Client: The target is a DUF2642 domain-containing protein from Saccharibacillus, possibly just one domain of it, and the binder is a nanobody.

Target sequence: MELEEQQVMKVQAHLQRIFTNGYFVVIRVHSSDELFVGQITELDLNGGKLTIGRWGELKQLEIEDISSTEVPGHEE

Starting nanobody: DVQLQASGGGSVQAGGSLRLSCVASQNLSSFNLMGWYRQVPGSQRERVALIIGDVIDYAGSVEGRFTISRDNAKNSIYLQMNNLKPEDSAVYYCRADYRRDYWGQGTQVTVSS

Predicted structure:
Amino acid sequence: MELEEQQVMKVQAHLQRIFTNGYFVVIRVHSSDELFVGQITELDLNGGKLTIGRWGELKQLEIEDISSTEVPGHEE
Amino acid sequence: DVQLQASGGGSVQAGGSLRLSCVASQNLSSFNLMGWYRQVPGSQRERVALIIGDVIDYAGSVEGRFTISRDNAKNSIYLQMNNLKPEDSAVYYCRADYRRDYWGQGTQVTVSS
Repeated sequence: MELEEQQVMKVQAHLQRIFTNGYFVVIRVHSSDELFVGQITELDLNGGKLTIGRWGELKQLEIEDISSTEVPGHEE
Repeated sequence: DVQLQASGGGSVQAGGSLRLSCVASQNLSSFNLMGWYRQVPGSQRERVALIIGDVIDYAGSVEGRFTISRDNAKNSIYLQMNNLKPEDSAVYYCRADYRRDYWGQGTQVTVSS
């Protein structure tokens, strides 16, 4: 397994855990200075997309554009 | 019902410093998110600095110059603003998020060149 594939699998596993547990998450992206805070309400690993939501506002993000994910109160 | 009261604004020359305070009507541990936004007339409010649990975030335009902090005993958050620039002039609002967004009334910061 190539190093790049290992990195992709680690990112996917991390996102899956966040989604499954419903953690409140902070997501930053490469394409802007924008900050996304909320819960992952939809995760499409095959399509490379996720939806993050807070108080009824939903935003769809490209997983490739994500530069960081942080779960408050957890080391990651 | 959450009430937020911001204070500490004023006029300073470029390169100067100000410290903003925001007092909440309940324990800060209740909030998912708290912090500071700012607004120039005719524009949308923009993010300045946030505390989200143990995560601290700064907008790129203020990183390295501004520091957000909290004092749980006083139910207060602070924004230390150093090396102020004219483009930092705005009304600064504090925000807390507990089941919905709550906003303070704002405090004016004016930085002259």

What is the site like?

Consultant: It spans strands and loops. The target offers a nonpolar patch of Phe24, Val26, Leu35 and Val37, along with Trp55, Pro72 and the charged Arg28, Asp33, Arg54 and Glu70. All structures and outcomes here are computed predictions, untested by experiment. Numbering runs sequentially along each chain, without an antibody scheme, and residues are the binder's unless I assign them to the target.

Client: Would the N32I, L33V candidate bind less well than the starting design?

Consultant: Yes, it is predicted to bind far less well. In CDR1, Asn32 originally rests against target Phe24, and Leu33 against target Val37. The candidate has no reliable pose, so its contacts are unknown. Both replacements branch near the backbone, which may distort the loop.

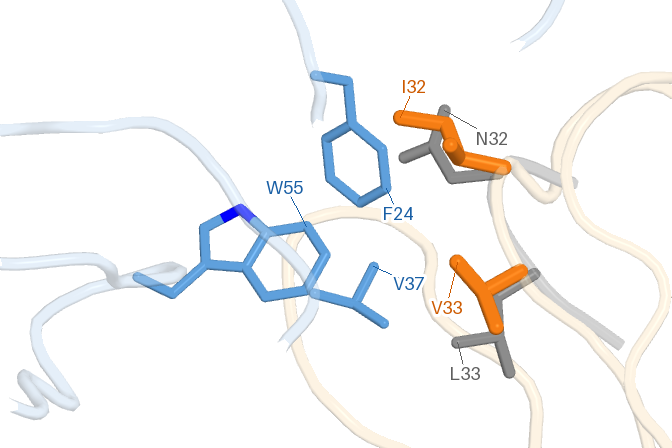
N32I and L33V near target Phe24, Val37 and Trp55, with old side chains gray, new ones orange and target residues blue. These views use one predicted model apiece and draw its polar contacts as dashes; some don't hold up in repeat predictions, and the text doesn't count them.

Client: Could I52V with I56P weaken the interaction?

Consultant: Yes, it likely weakens it greatly, leaving no credible pose. Ile52 in CDR2 nestles against target Phe24, Val26 and Val37, while Ile56 only grazes target Arg28. Valine may underfill the patch, or proline may strain the backbone.

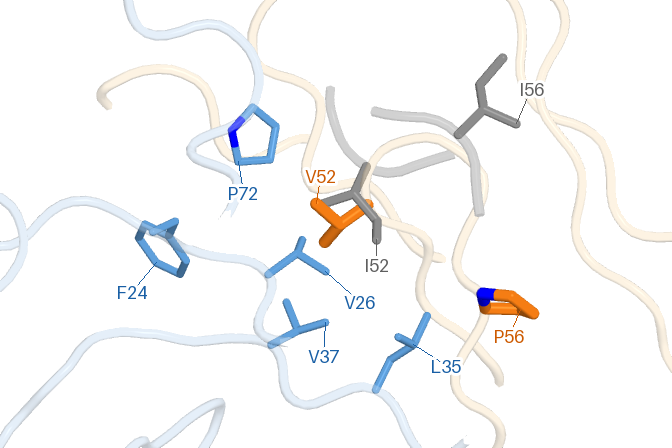
I52V and I56P near target Phe24, Val26 and Val37.

Client: Does the D54F, D57E candidate bind less or more avidly?

Consultant: Far less avidly, by prediction, with no dependable placement. In CDR2, Asp54 touches target Pro72 and hydrogen-bonds to the backbone of target Gly73, a bond phenylalanine's side chain cannot make. Asp57 forms a salt bridge with target Arg28 and touches target Leu35. Glutamate keeps the charge but may overreach.

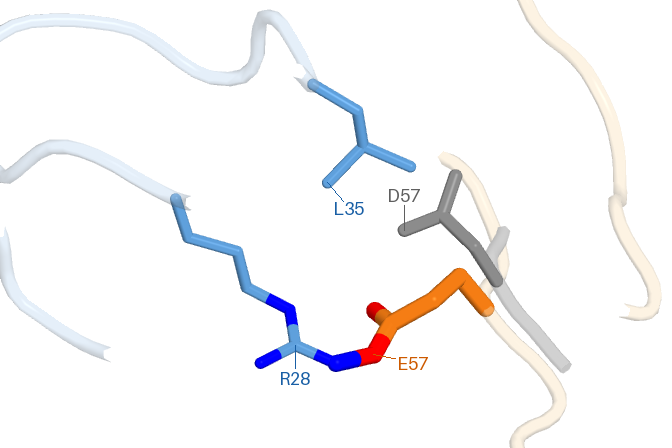
D57E near target Arg28 and Leu35.

Client: Can you tell me whether D57F, A59Y, R95Y and R99Y together improve or worsen binding?

Consultant: They worsen predicted binding sharply, and no convincing complex emerges. Ala59 lies at the edge of target Asp33, and Arg99 in CDR3 brushes target Trp55. Removing Arg95 could ease repulsion from target Arg54, but losing Asp57's salt bridge and adding so many rings may outweigh that.

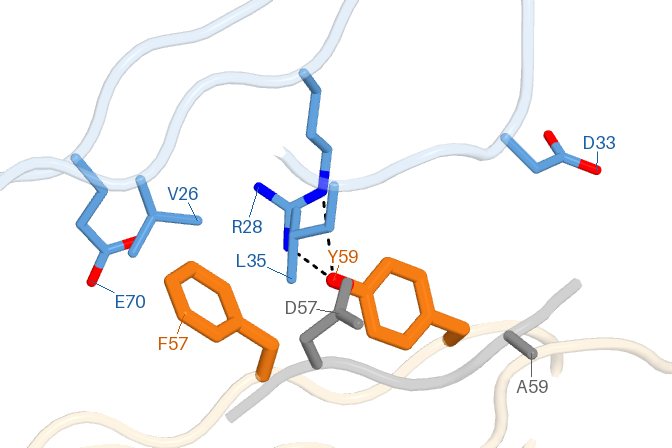
D57F and A59Y near target Arg28, Asp33 and Leu35.

Client: True or false: L33F with D101P strengthens binding.

Consultant: True, predicted binding improves, and this becomes the current lead. Phe33 keeps leucine's contact with target Val37 and also reaches target Arg54. In CDR3, Pro101 gives up aspartate's salt bridge to that arginine and lies against target Trp55. The added packing plausibly outweighs the lost charge pair, though neither change can be credited alone.

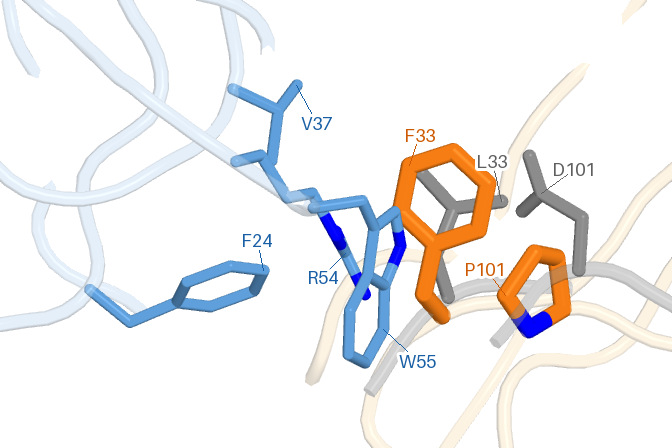
L33F and D101P near target Val37, Arg54 and Trp55.

Client: Would the G53I, R99K candidate bind less well than the current lead?

Consultant: Yes, far less well in the prediction. Ile53 presses against target Pro72, which glycine hardly reaches, and Lys99 skims target Trp55 just as arginine does. These contacts do not explain the drop.

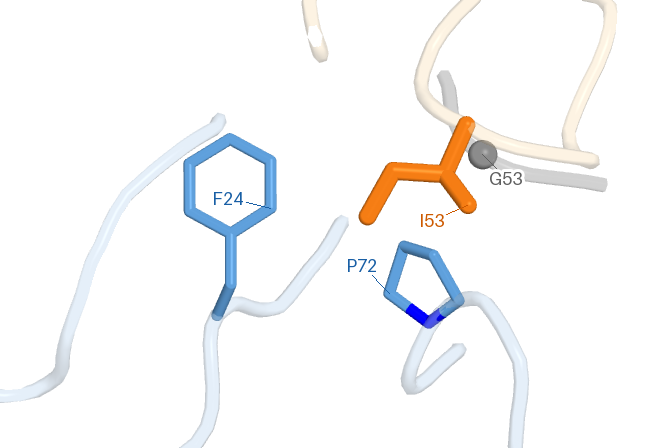
G53I near target Phe24 and Pro72.

Client: Could N32R with F33I weaken the interaction?

Consultant: Yes, it likely weakens it severely, and the pose becomes uncertain. Arginine in place of Asn32, beside target Phe24, may be repelled by nearby target Arg54. Isoleucine may also cover target Val37 and Arg54 less well than the phenyl ring.

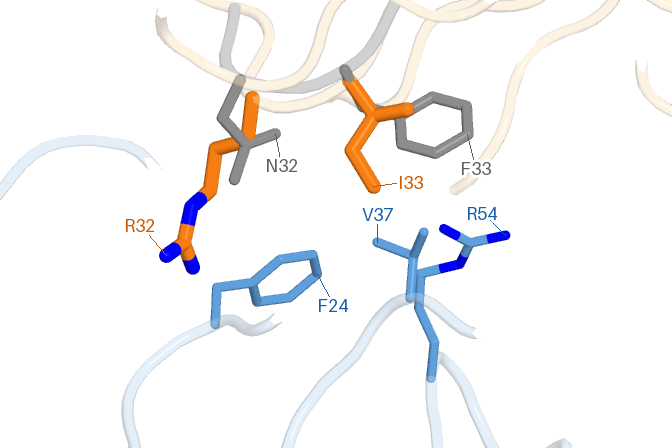
F33I and N32R near target Phe24, Val37 and Arg54.

Client: With N32E, A59V, R99Y and P101L, is binding less or more avid?

Consultant: Much less avid, as modelled, with no trustworthy pose. The changes replace Asn32 on target Phe24, Pro101 on target Trp55 and two peripheral residues. Losing proline's rigidity could matter, but the cause cannot be singled out.

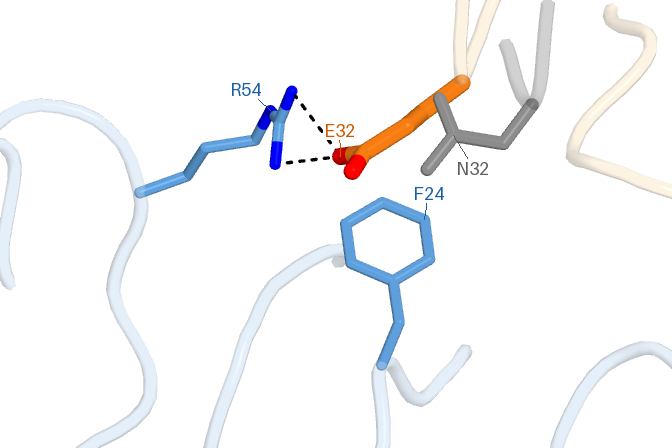
N32E near target Phe24 and Arg54.

Client: Do I52L and G53W improve or worsen binding?

Consultant: They are expected to worsen it greatly, and the nanobody finds no clear position. Leucine reshapes the side chain that fits target Phe24, Val26 and Val37, while tryptophan may crowd the space Gly53 leaves beside target Pro72.

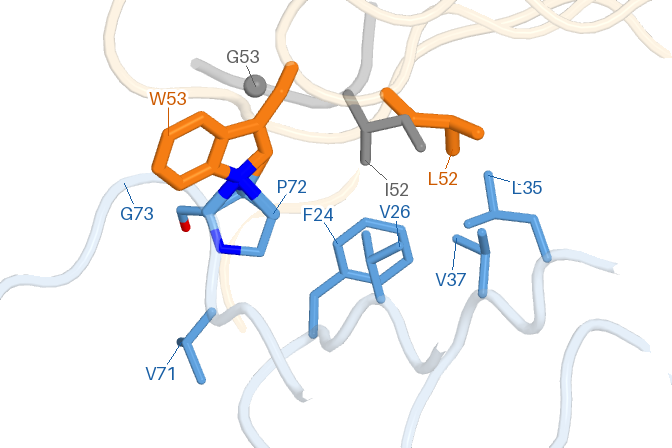
I52L and G53W near target Phe24, Val26, Val37 and Pro72.

Client: True or false: D57F with R100Q strengthens binding.

Consultant: False; predicted binding gets far weaker, without a reliable pose. Arg100 only brushes target Trp55, so my main suspect is the loss of Asp57's salt bridge to target Arg28.

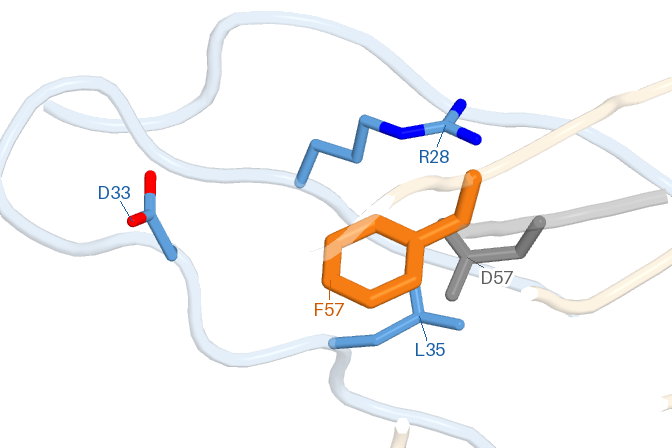
D57F near target Arg28, Asp33 and Leu35.

Client: Would the D54P, D97Y candidate bind less well than the current lead?

Consultant: Yes, far less well by prediction, and its placement is unresolved. Asp97 in CDR3 pairs with target Arg54 and both touches and hydrogen-bonds to target Trp55. Tyrosine cannot supply that charge, and proline probably forfeits Asp54's bond to target Gly73.

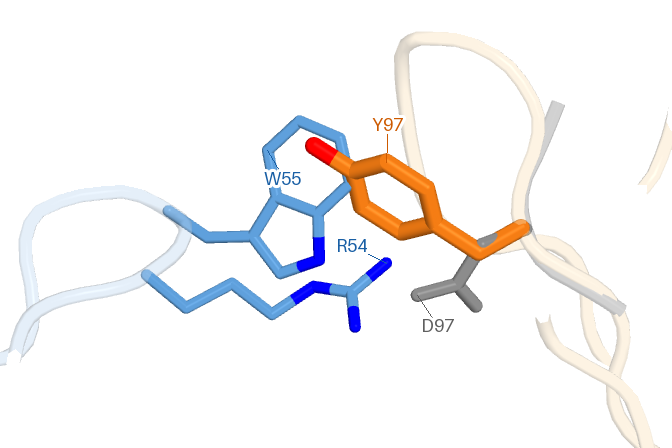
D97Y near target Arg54 and Trp55, with the candidate overlaid on the earlier design's pose.

Client: Could F33Y, I52F, V55A and D57G weaken the interaction?

Consultant: Yes, they likely weaken it drastically, with no credible complex. Positions 33 and 52 both grow beside target Val37, risking crowding. Alanine trims the side chain resting on target Glu70 and Pro72, and glycine removes the charge facing target Arg28.

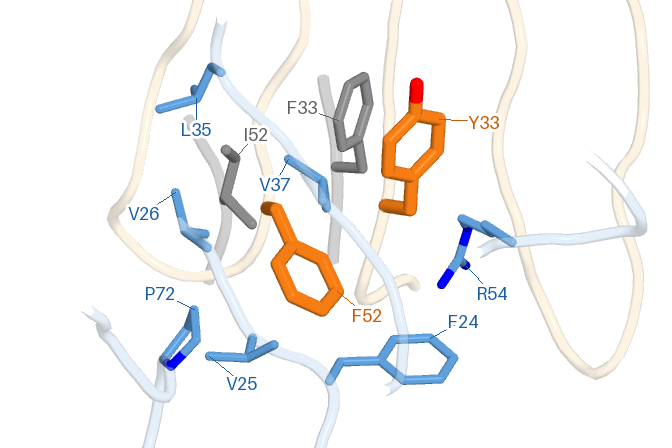
I52F and F33Y near target Phe24, Val26, Val37 and Arg54.

Client: Does the N32L, F33I, D57N, A59D candidate bind less or more avidly?

Consultant: Far less avidly, in the prediction, and no pose is dependable. The CDR1 contacts with target Phe24, Val37 and Arg54 may be disturbed. Asn57 lacks the charge to pair with target Arg28, and Asp59 could repel target Asp33.

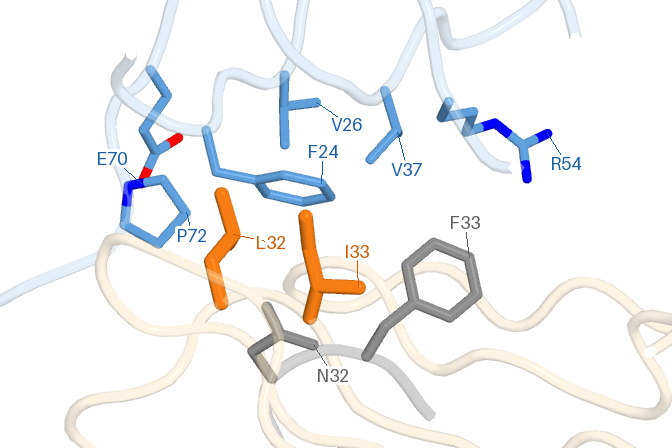
F33I and N32L near target Phe24, Val37 and Arg54.

Client: Can you tell me whether N32E, F33L, G53I and R99K improve or worsen binding?

Consultant: They improve predicted binding, making this the current lead, with Pro101 retained. Glu32 keeps the contact with target Phe24 and adds a salt bridge to target Arg54. Ile53 lies against target Phe24 and Pro72. Leu33 only grazes target Val37 and Arg54, Lys99 stays peripheral, and Asp97 loses its hydrogen bond to target Trp55.

Client: How does that square with the earlier candidates?

Consultant: G53I with R99K fares badly alongside Asn32 and Phe33, so the CDR1 pair makes the difference here. Perhaps the smaller leucine lets Glu32 and Ile53 settle in. N32E also appears in a much poorer candidate, so it is no guarantee.

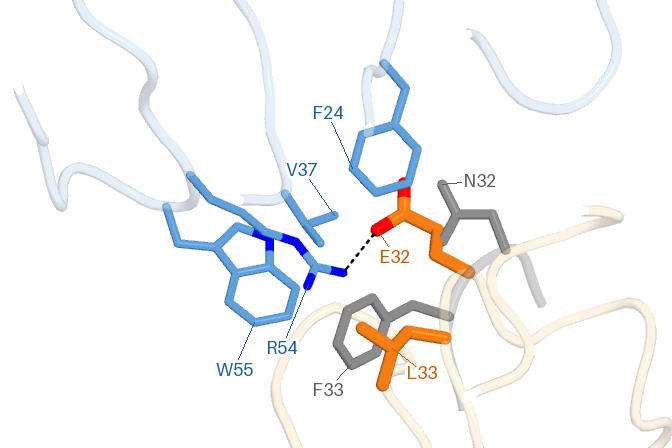
N32E and F33L near target Phe24, Val37, Arg54 and Trp55.

Client: True or false: E32Q, I53G, K99R and P101D together strengthen binding.

Consultant: False; modelled binding gets far weaker. Gln32 still touches target Phe24 but loses the salt bridge. Gly53 gives up the packing against target Phe24 and Pro72, and Asp101, like Arg99, hardly reaches target Trp55. The losses probably add up.

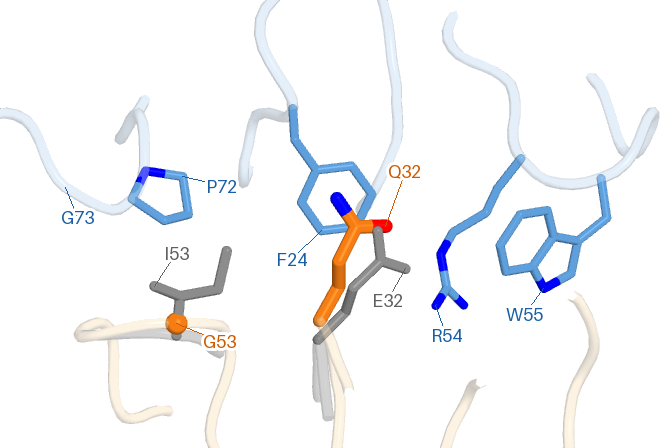
E32Q and I53G near target Phe24, Arg54 and Pro72.

Client: Would the E32N, L33Y candidate bind less well than the current lead?

Consultant: Yes, it is expected to bind far less well, with no convincing pose. Asparagine cannot keep the salt bridge to target Arg54, and tyrosine may be too bulky where leucine lightly meets target Val37.

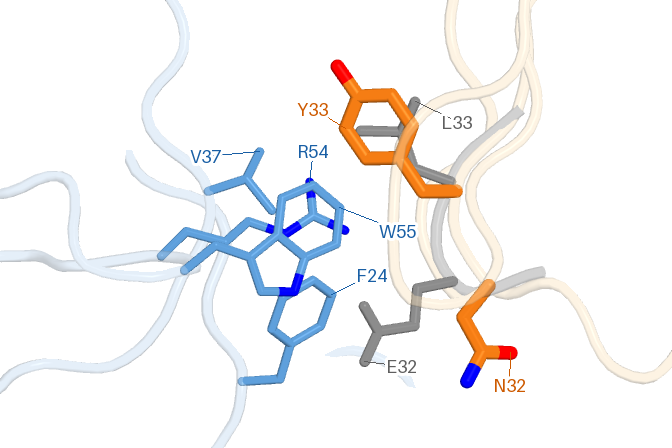
L33Y and E32N near target Phe24, Val37 and Arg54, with the candidate overlaid on the earlier design's pose.

Client: Could E32N with I52L weaken the interaction?

Consultant: Yes, it likely weakens it greatly, again leaving the pose uncertain. The charge facing target Arg54 goes, and leucine may fit target Phe24, Val26 and Val37 less snugly. Either could be responsible.

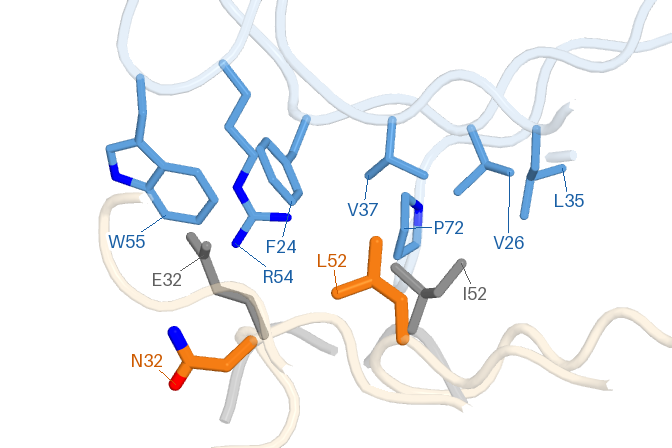
I52L and E32N near target Phe24, Val26, Val37 and Arg54.

Client: Does the A59R, P101E candidate bind less or more avidly?

Consultant: Less avidly, by prediction. Arg59 gains a salt bridge to target Asp33, but framework residues Arg47 and Gly60 lose their salt bridge and backbone hydrogen bond to it, suggesting competition. Glu101 barely reaches target Trp55, and Ile52 slips off target Phe24. Asp97 packs against target Arg54, apparently without making up the loss.

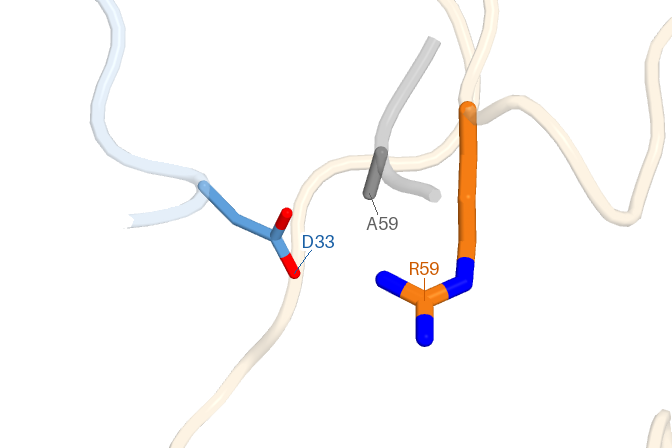
A59R near target Asp33.

Client: Which design is best overall?

Consultant: The one carrying N32E, G53I, R99K and D101P, with position 33 back to leucine. It is predicted to bind far better than the start, and its modelled interface is confident.

Final nanobody: DVQLQASGGGSVQAGGSLRLSCVASQNLSSFELMGWYRQVPGSQRERVALIIIDVIDYAGSVEGRFTISRDNAKNSIYLQMNNLKPEDSAVYYCRADYKRPYWGQGTQVTVSS

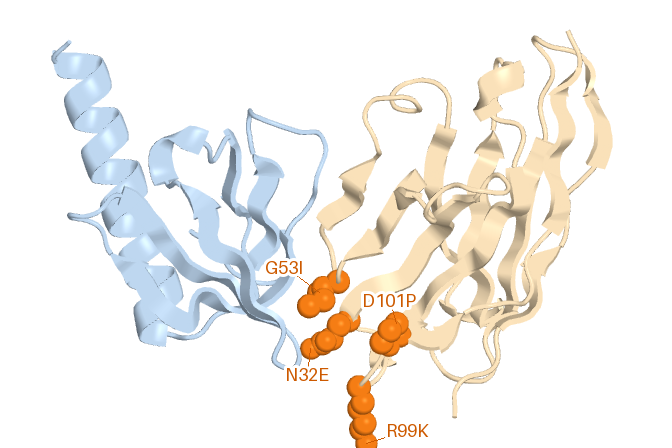
The whole final complex, with the target pale blue, the binder pale orange and side chains that differ from the start as orange spheres.

Client: So what does this target want from a binder?

Consultant: The predictions favor aliphatic side chains in CDR2: Ile52 on target Phe24, Val26 and Val37, Ile53 on target Phe24 and Pro72, and Val55 on target Glu70 and Pro72. Ile53 appears to need suitable CDR1 neighbors, here Glu32 and Leu33. Compact Pro101 suits target Trp55.

Around that packing, they favor acids: Glu32 and Asp97 for target Arg54, Asp57 for target Arg28, and Asp54 for the backbone of target Gly73. Arg47 and Gly60 hold target Asp33.

They disfavor replacing Ile52 or Asp57, putting valine, isoleucine or tyrosine at 33, and adding a rival arginine at 59. Since every candidate combines changes, these preferences are inferences about residues working together.